Scientist: What surface does this antibody Fv cover on the HTH cro/C1-type domain-containing protein from Bacteroidota?

The target: MKGRDQQYLKAFGKHLDELIKAKGMTPEEVAAIGNLETKQIYRVKNGEHSPTLATIISIAEGLHVHPKELFDFNFEAFK

The starting Fv: VH: EVQLQQSGAELVRAGSSVKMSCKASGYTFTDYYMNWVKQRPGQGLEWIGYIFPPVDVAKYNEKFKGKTTLTVDKSSSTAYMQLRSLTSEDSAVYFCARQNQGDKDDGVDYWGQGTTLTVSS VL: DIQMTQTTSSLSASLGDRVTISCRASQDVDKFLNWYQQKPDGTVSLLIYYASKLFSGVPSRFSGSGSGTDYSLTISNLEQEDIATYFCQQIEDSPYTFGGGTKLEIK

Folding the sequences together gives this model.
């Protein structure tokens, strides 16, 4: 995994964590509602895994947000 | 002290339904998953599923979908398991067990005493 | 489904012995592997979680190890109270399957 890719996954995970908190939810609640294993949320939130599109959709379902909101953060390489 | 007190033994006829309970105490009921596990006489353990009380969402072993319904009553800190269309294959001891699903800190840590179900023809 | 295999179904040992119980998964479970003790009266207790973490209140003579597909539980200085059946369980992916169990007896 290239350094930029790892940096993006960390930023994505940080944004996911902020969204979960902003919704007043826990990682466990998001996982349960989105039909995911809780460990999948932690792996993505911690920037340890690159989520599949299916996983991204499941996370969005768990949060009750449009999937586009999971990408709604600034990342330097996309200036 | 964490305790899971399960309802008493059941003797029921084939074809009927049964609903057993698991009353939790000594912890915040809505912070933990509740698992259900089946054990037939002289056999190993079989995971049925779990339910997460704060959002009232259950996940089932596919083998038990259609057979089993998991529910909770948050006001009484009680989890329930209903088994339907009972057959002799359903005769077993059934456990409830609490689970912490944390980041690499995930354990099914406290178990109820078990409920014995006997299905007669 | 992930299959969990405990090839030894029954084990005899003497008081004070060191015993090792093996558990193999059909695929990598990334240390999401628990060990349980079931006493003869049917009581089930957690011993080890995440392959090697000792649950609160469990004697230090119990230990777990392993990674990937191969895991083991070790009981040092075997005591009379350790007569039980020991189960492994993976919780990497549902359904959370158990091994077939290993019954430990004192000879």
């Amino acid at each position: 995994m290239k350094g930029r890719d790892q940096q993006y996954l960390k930023a994505f995970g940080k944004h996911l964590d902020e969204l979960i908190k902003a919704k007043g939810m826990t990682p466990e609640e998001v996982a349960a509602i989105g039909n995911l294993e809780t460990k999948q949320i932690y792996r993505v939130k911690n920037g340890e895994h690159s989520p599949t599109l299916a996983t991204i959709i499941s996370i969005a379902e768990g949060l009750h947000v449009h999937p586009k909101e999971l990408f709604d953060f600034n990342f330097e390489a996309f200036k | 002290e964490v305790q899971l007190q399960q309802s008493g033994a059941e003797l029921v006829r084939a074809g009927s339904s049964v609903k057993m309970s698991c009353k939790a105490s000594g912890y915040t009921f809505t912070d933990y998953y509740m698992n259900w596990v089946k054990q037939r006489p002289g056999q190993g353990l079989e995971w049925i599923g779990y339910i997460f009380p704060p959002v009232d969402v259950a996940k089932y072993n596919e083998k038990f979908k259609g057979k089993t319904t998991l529910t909770v009553d948050k006001s009484s800190s009680t989890a329930y398991m209903q088994l339907r269309s009972l057959t002799s294959e359903d005769s077993a001891v059934y456990f409830c067990a609490r689970q912490n699903q944390g980041d690499k800190d995930d354990g099914v840590d406290y178990w109820g005493q078990g409920t014995t179900l006997t299905v007669s023809s | 489904d992930i299959q969990m295999t405990q090839t030894t179904s029954s084990l005899s040992a003497s008081l004070g012995d060191r015993v090792t119980i093996s558990c193999r998964a059909s695929q990598d479970v990334d240390k999401f592997l628990n060990w349980y003790q079931q006493k003869p009266d049917g009581t089930v207790s957690l011993l080890i979680y995440y392959a090697s973490k000792l649950f609160s209140g469990v004697p230090s003579r119990f230990s777990g190890s392993g990674s990937g597909t191969d895991y083991s539980l070790t009981i040092s200085n075997l005591e009379q109270e350790d007569i039980a059946t020991y189960f492994c369980q993976q919780i990497e992916d549902s359904p959370y399957t158990f091994g077939g169990g290993t019954k430990l007896e004192i000879k």

Colleague: Two helices and nearby loops, with acidic Glu28, Glu29 and Glu37, nonpolar Ala32 and Ile33, and basic Lys39 and Arg43. Every structure and effect on binding here is computed, not measured. Antibody residues are marked heavy or light and numbered sequentially along each chain; unmarked residues are the target's.

Scientist: What does heavy Asp31 to Pro do?

Colleague: The aspartate has no lasting target contact. Proline scores above it, giving a new working design. It makes no steady contact either, but heavy Pro54 now meets Glu29, while heavy Tyr33 loses a hydrogen bond to Glu28's backbone. Loop shape may be responsible.

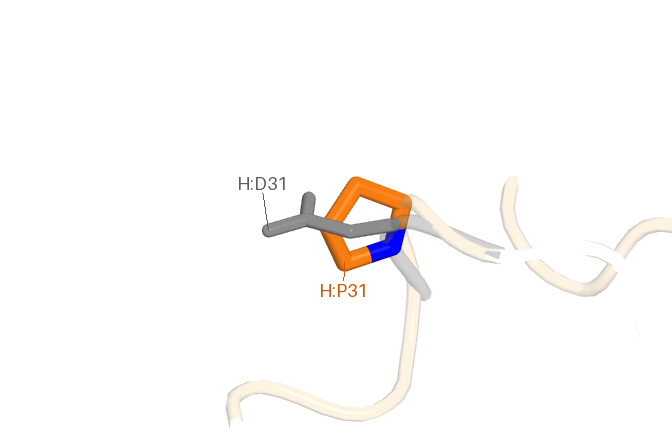
Heavy Asp31 to Pro, old side chain gray and new orange, with no target residue (otherwise blue) close enough to draw. These views use one predicted model apiece and draw its polar contacts as dashes; the discussion ignores those that don't recur across predictions.

Scientist: And heavy Phe52 to His?

Colleague: Phenylalanine rests against Glu28 and Glu29. Histidine gives a poorer predicted binder, though it keeps both, adds Ala32 and restores that hydrogen bond. The contacts don't explain the drop.

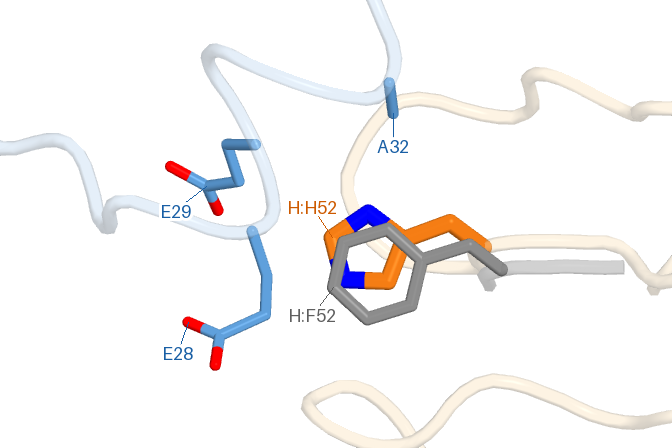
Heavy Phe52 to His beside Glu28, Glu29 and Ala32.

Scientist: Heavy Tyr33 to Glu with heavy Asn100 to Glu?

Colleague: The tyrosine touches Glu28 and hydrogen-bonds to Thr38; the asparagine has no steady partner. This step scores far below the working design and cannot be placed reliably. Extra negative charge near Glu28 may be unwelcome.

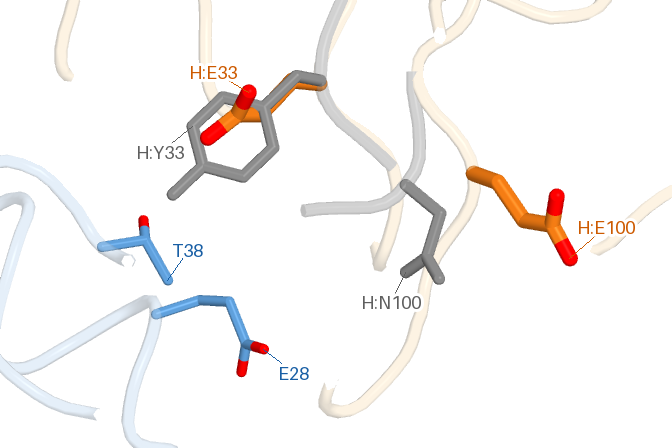
Heavy Tyr33 to Glu and heavy Asn100 to Glu, overlaid on the earlier pose, with Glu28 and Thr38.

Scientist: How about light Phe32 to Ile?

Colleague: The ring lies against Lys39, and isoleucine scores below it. The contact survives, so perhaps a flat ring supports the lysine's long chain better.

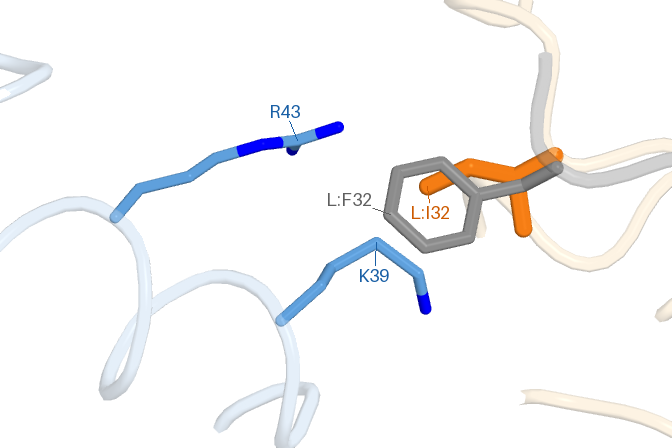
Light Phe32 to Ile near Lys39 and Arg43.

Scientist: Light Asp93 to His?

Colleague: That aspartate sits near the similarly charged Glu37. The mutation scores about level and isn't kept. Histidine only grazes Glu37, and heavy Asp106 gains a salt bridge to Lys39, without evident benefit.

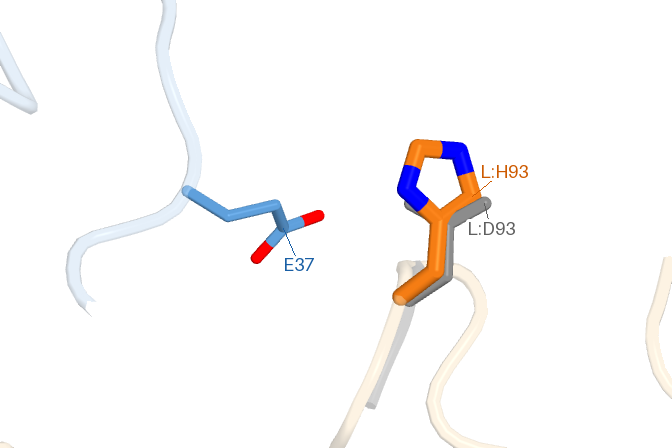
Light Asp93 to His beside Glu37.

Scientist: Suppose light Asp93 to Arg comes with heavy Val55 to Gln?

Colleague: The aspartate neighbours Glu37; the valine nestles against Glu29 and Ile33. The result is a poorer predicted binder. Arginine hardly reaches Glu37, glutamine adds Ala32, and heavy Pro54 leaves Glu29. A polar amide may suit the nonpolar patch less, though either mutation could be responsible.

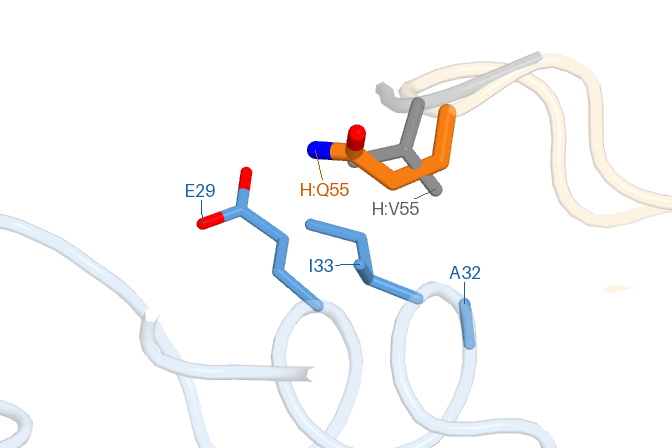
Heavy Val55 to Gln with Glu29, Ala32 and Ile33.

Scientist: What of heavy Val55 to Ile, heavy Asp106 to Glu, light Asp93 to Ser and light Tyr96 to Val?

Colleague: Besides the two positions just described, heavy Asp106 brushes Lys39, and light Tyr96 leans on and hydrogen-bonds to Glu37. This scores far below the working design, with no dependable placement. Losing the tyrosine's hydroxyl and ring is one plausible cause.

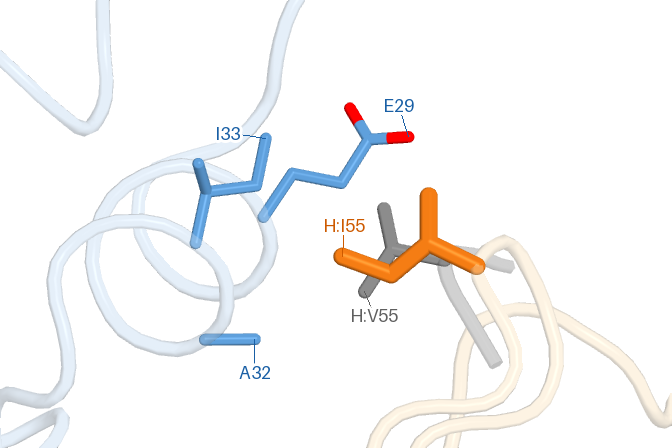
Heavy Val55 to Ile with Glu29, Ala32 and Ile33.

Scientist: And heavy Tyr33 to Leu, heavy Asp103 to Glu, light Asp30 to Met and light Phe32 to Ala?

Colleague: The rings contact Glu28, Thr38 and Lys39. Heavy Asp103 touches Tyr42 and hydrogen-bonds to Asn46; light Asp30 salt-bridges Arg43. Replacing them makes a far poorer predicted binder. Of those contacts only Tyr42 stays firm, and the new glutamate approaches Glu48, which loses its salt bridge with heavy Lys104. Lost contacts and repulsion probably add up.

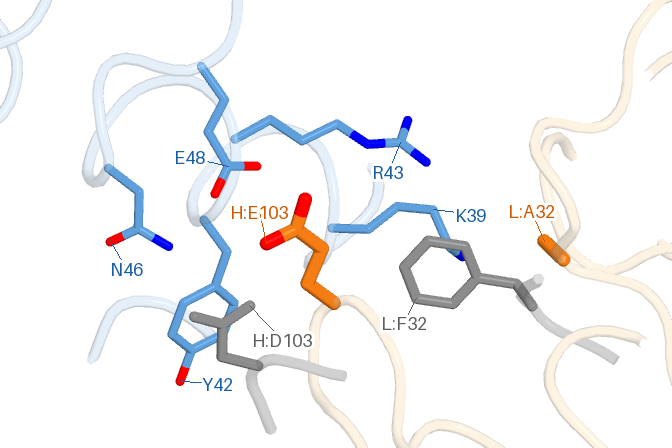
Heavy Asp103 to Glu and light Phe32 to Ala among Lys39, Tyr42, Arg43, Asn46 and Glu48.

Scientist: Heavy Gly102 to Arg with light Ser94 to Arg?

Colleague: The glycine skims Glu28 and Tyr42; the serine hydrogen-bonds to Glu37 through backbone and side chain. The pair scores above the working design and replaces it. Light Arg94 keeps the backbone bond, salt-bridges Glu37 and hydrogen-bonds to Asn35, while heavy Lys59 switches from Glu37 to Asn35. Heavy Arg102 hardly engages, suggesting the light mutation matters more.

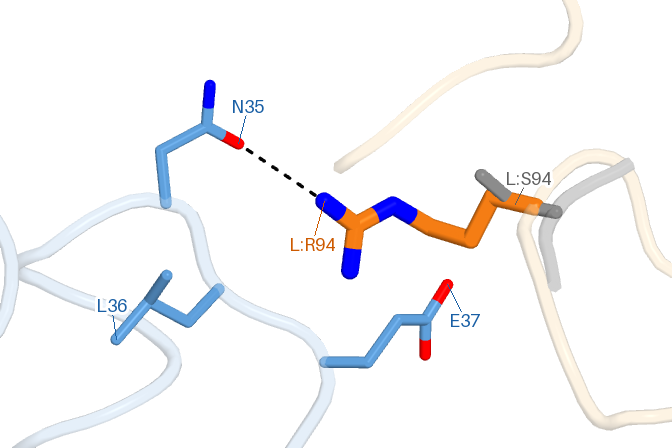
Light Ser94 to Arg beside Asn35, Leu36 and Glu37.

Scientist: What about heavy Val55 to Leu, light Asp30 to Asn, light Phe32 to Tyr and light Tyr96 to Leu?

Colleague: The valine contacts Glu29 and Ile33, the others Arg43, Lys39 and Glu37 respectively. This step scores far below the working design. Heavy Leu55 and light Tyr32 keep their partners, but light Asn30 loses the salt bridge, and Glu37 loses hydrogen bonds from light position 96 and light Arg94's backbone. A new one from heavy Tyr50 apparently cannot compensate.

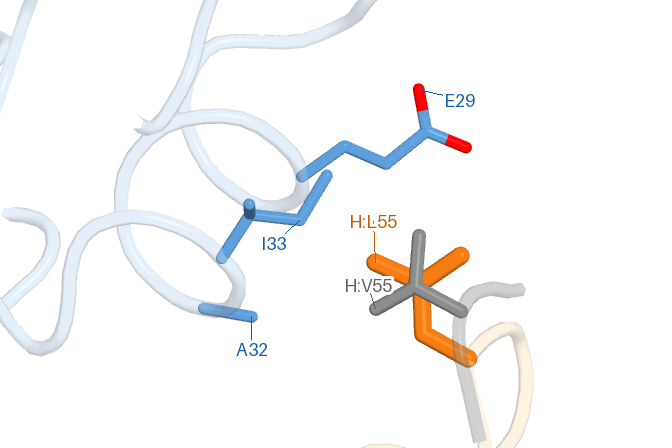
Heavy Val55 to Leu with Glu29, Ala32 and Ile33.

Scientist: Heavy Phe52 to Ala, heavy Val57 to Thr, heavy Asp103 to Asn and light Phe32 to Ile?

Colleague: The valine covers Ala32; the rest contact Glu28, Glu29, Tyr42, Asn46 and Lys39. The variant is a poorer predicted binder. None of the new heavy residues holds a contact, and light Ile32 merely brushes Arg43, so thinner packing is a likely cause.

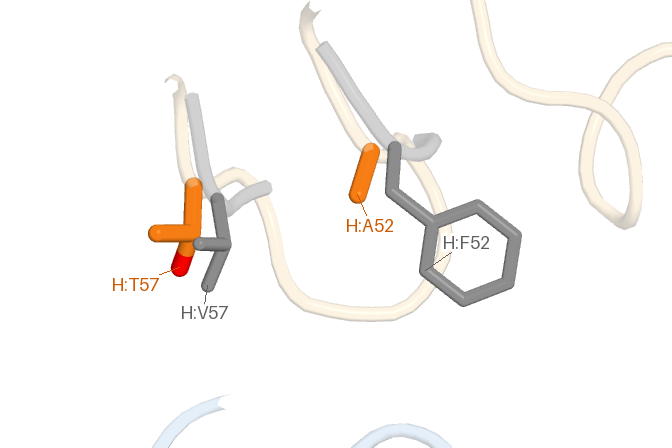
Heavy Phe52 to Ala and heavy Val57 to Thr, the old binder overlaid on the new pose, with no target residue near enough to draw.

Scientist: How does heavy Phe52 to His fare alone in this working design?

Colleague: The phenylalanine still lies against Glu28 and Glu29. Histidine scores far below it, despite retaining both. The contacts offer no explanation.

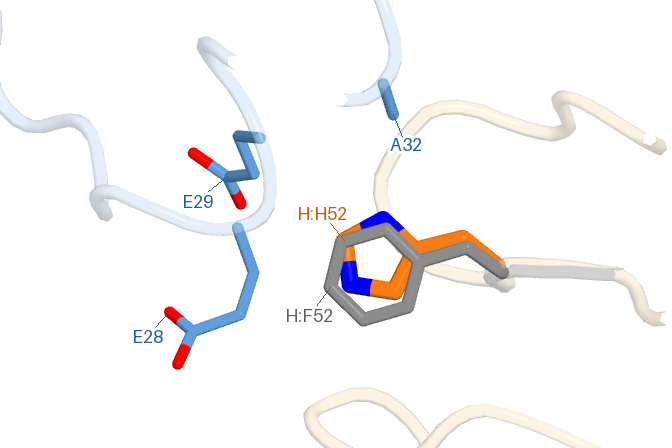
Heavy Phe52 to His near Glu28, Glu29 and Ala32.

Scientist: And heavy Phe52 to His with light Asp93 to Ile?

Colleague: That replaces the same ring and the acid near Glu37, and scores below the working design. Histidine keeps the ring's partners; isoleucine scarcely meets Glu37. Relieved repulsion might explain the smaller drop.

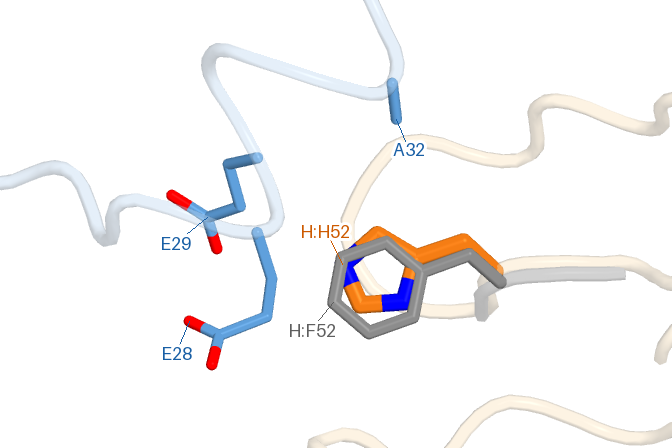
Heavy Phe52 to His with Glu28, Glu29 and Ala32.

Scientist: What about heavy Phe52 to His, heavy Pro54 to Lys, heavy Arg102 to Gly and light Asp93 to Ile?

Colleague: Beyond the previous pair, the proline touches Glu29, and the arginine skims Glu28 and Tyr42. This is a better predicted binder and becomes the working design. Heavy Lys54 salt-bridges Glu29 and heavy Gly102's backbone hydrogen-bonds to Glu28, although hydrogen bonds to Thr38 disappear. Since the other two mutations lose ground as a pair, the lysine, the glycine or both probably supply the gain.

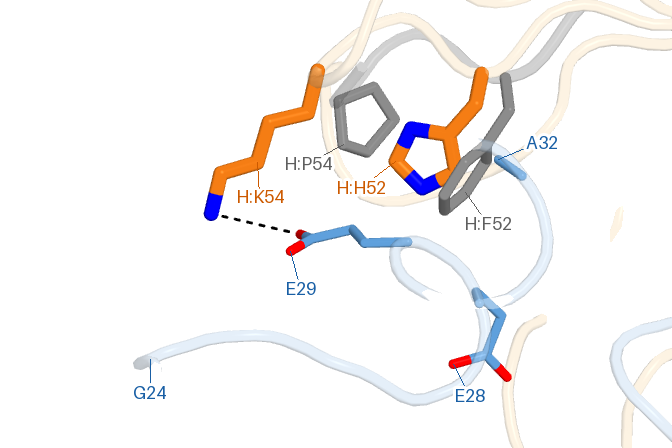
Heavy Phe52 to His and heavy Pro54 to Lys with Gly24, Glu28, Glu29 and Ala32.

Scientist: And heavy His52 to Asn, heavy Lys59 to His, heavy Asp103 to Trp and light Asp30 to Gln?

Colleague: In order, the old residues contact Glu28, Asn35, Tyr42 with Asn46, and Arg43. The combination scores far below the working design. The antibody shifts: tryptophan lies against Lys39 and Tyr42, heavy Lys54 leaves Glu29, and light Gln30 offers Arg43 only a hydrogen bond. The lost salt bridges may be the cost.

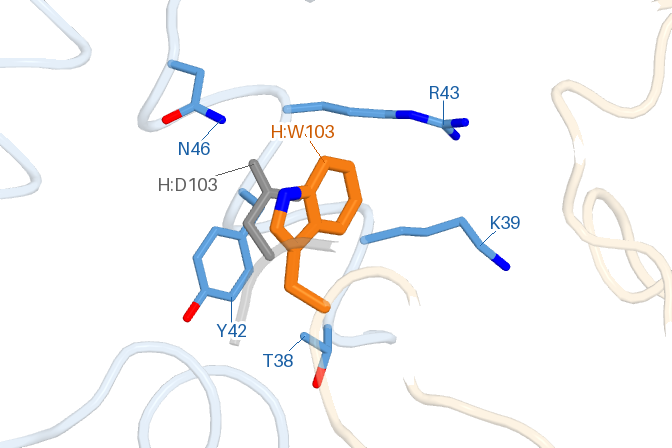
Heavy Asp103 to Trp among Thr38, Lys39, Tyr42, Arg43 and Asn46.

Scientist: Which design comes out best?

Colleague: The one carrying heavy Pro31, heavy His52, heavy Lys54, light Ile93 and light Arg94. It is a far better predicted binder than the start, with a confidently modelled interface.

Its sequence: VH: EVQLQQSGAELVRAGSSVKMSCKASGYTFTPYYMNWVKQRPGQGLEWIGYIHPKVDVAKYNEKFKGKTTLTVDKSSSTAYMQLRSLTSEDSAVYFCARQNQGDKDDGVDYWGQGTTLTVSS VL: DIQMTQTTSSLSASLGDRVTISCRASQDVDKFLNWYQQKPDGTVSLLIYYASKLFSGVPSRFSGSGSGTDYSLTISNLEQEDIATYFCQQIEIRPYTFGGGTKLEIK

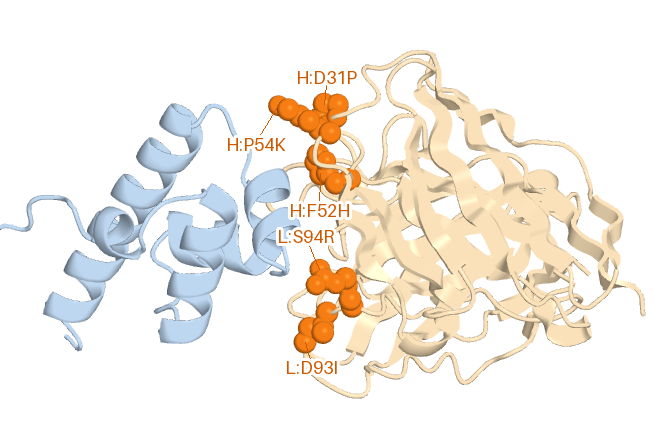
The final complex, target pale blue and binder pale orange, with side chains that differ from the start as orange spheres.

Scientist: So what does this target want?

Colleague: The predictions favor complementary charges: heavy Lys54 at Glu29, light Arg94 at Glu37, heavy Asp106 at Lys39, and light Asp30 and light Glu92 at Arg43. They favor a ring at light 32 against Lys39 and, judging from combined mutations, light Tyr96 at Glu37, heavy Asp103 at Asn46, and compact valines at heavy 55 and 57 over Ile33 and Ala32. They argue against adding acids near Glu28 or Glu48, neutralizing light Asp30, or swapping heavy Phe52 for histidine alone.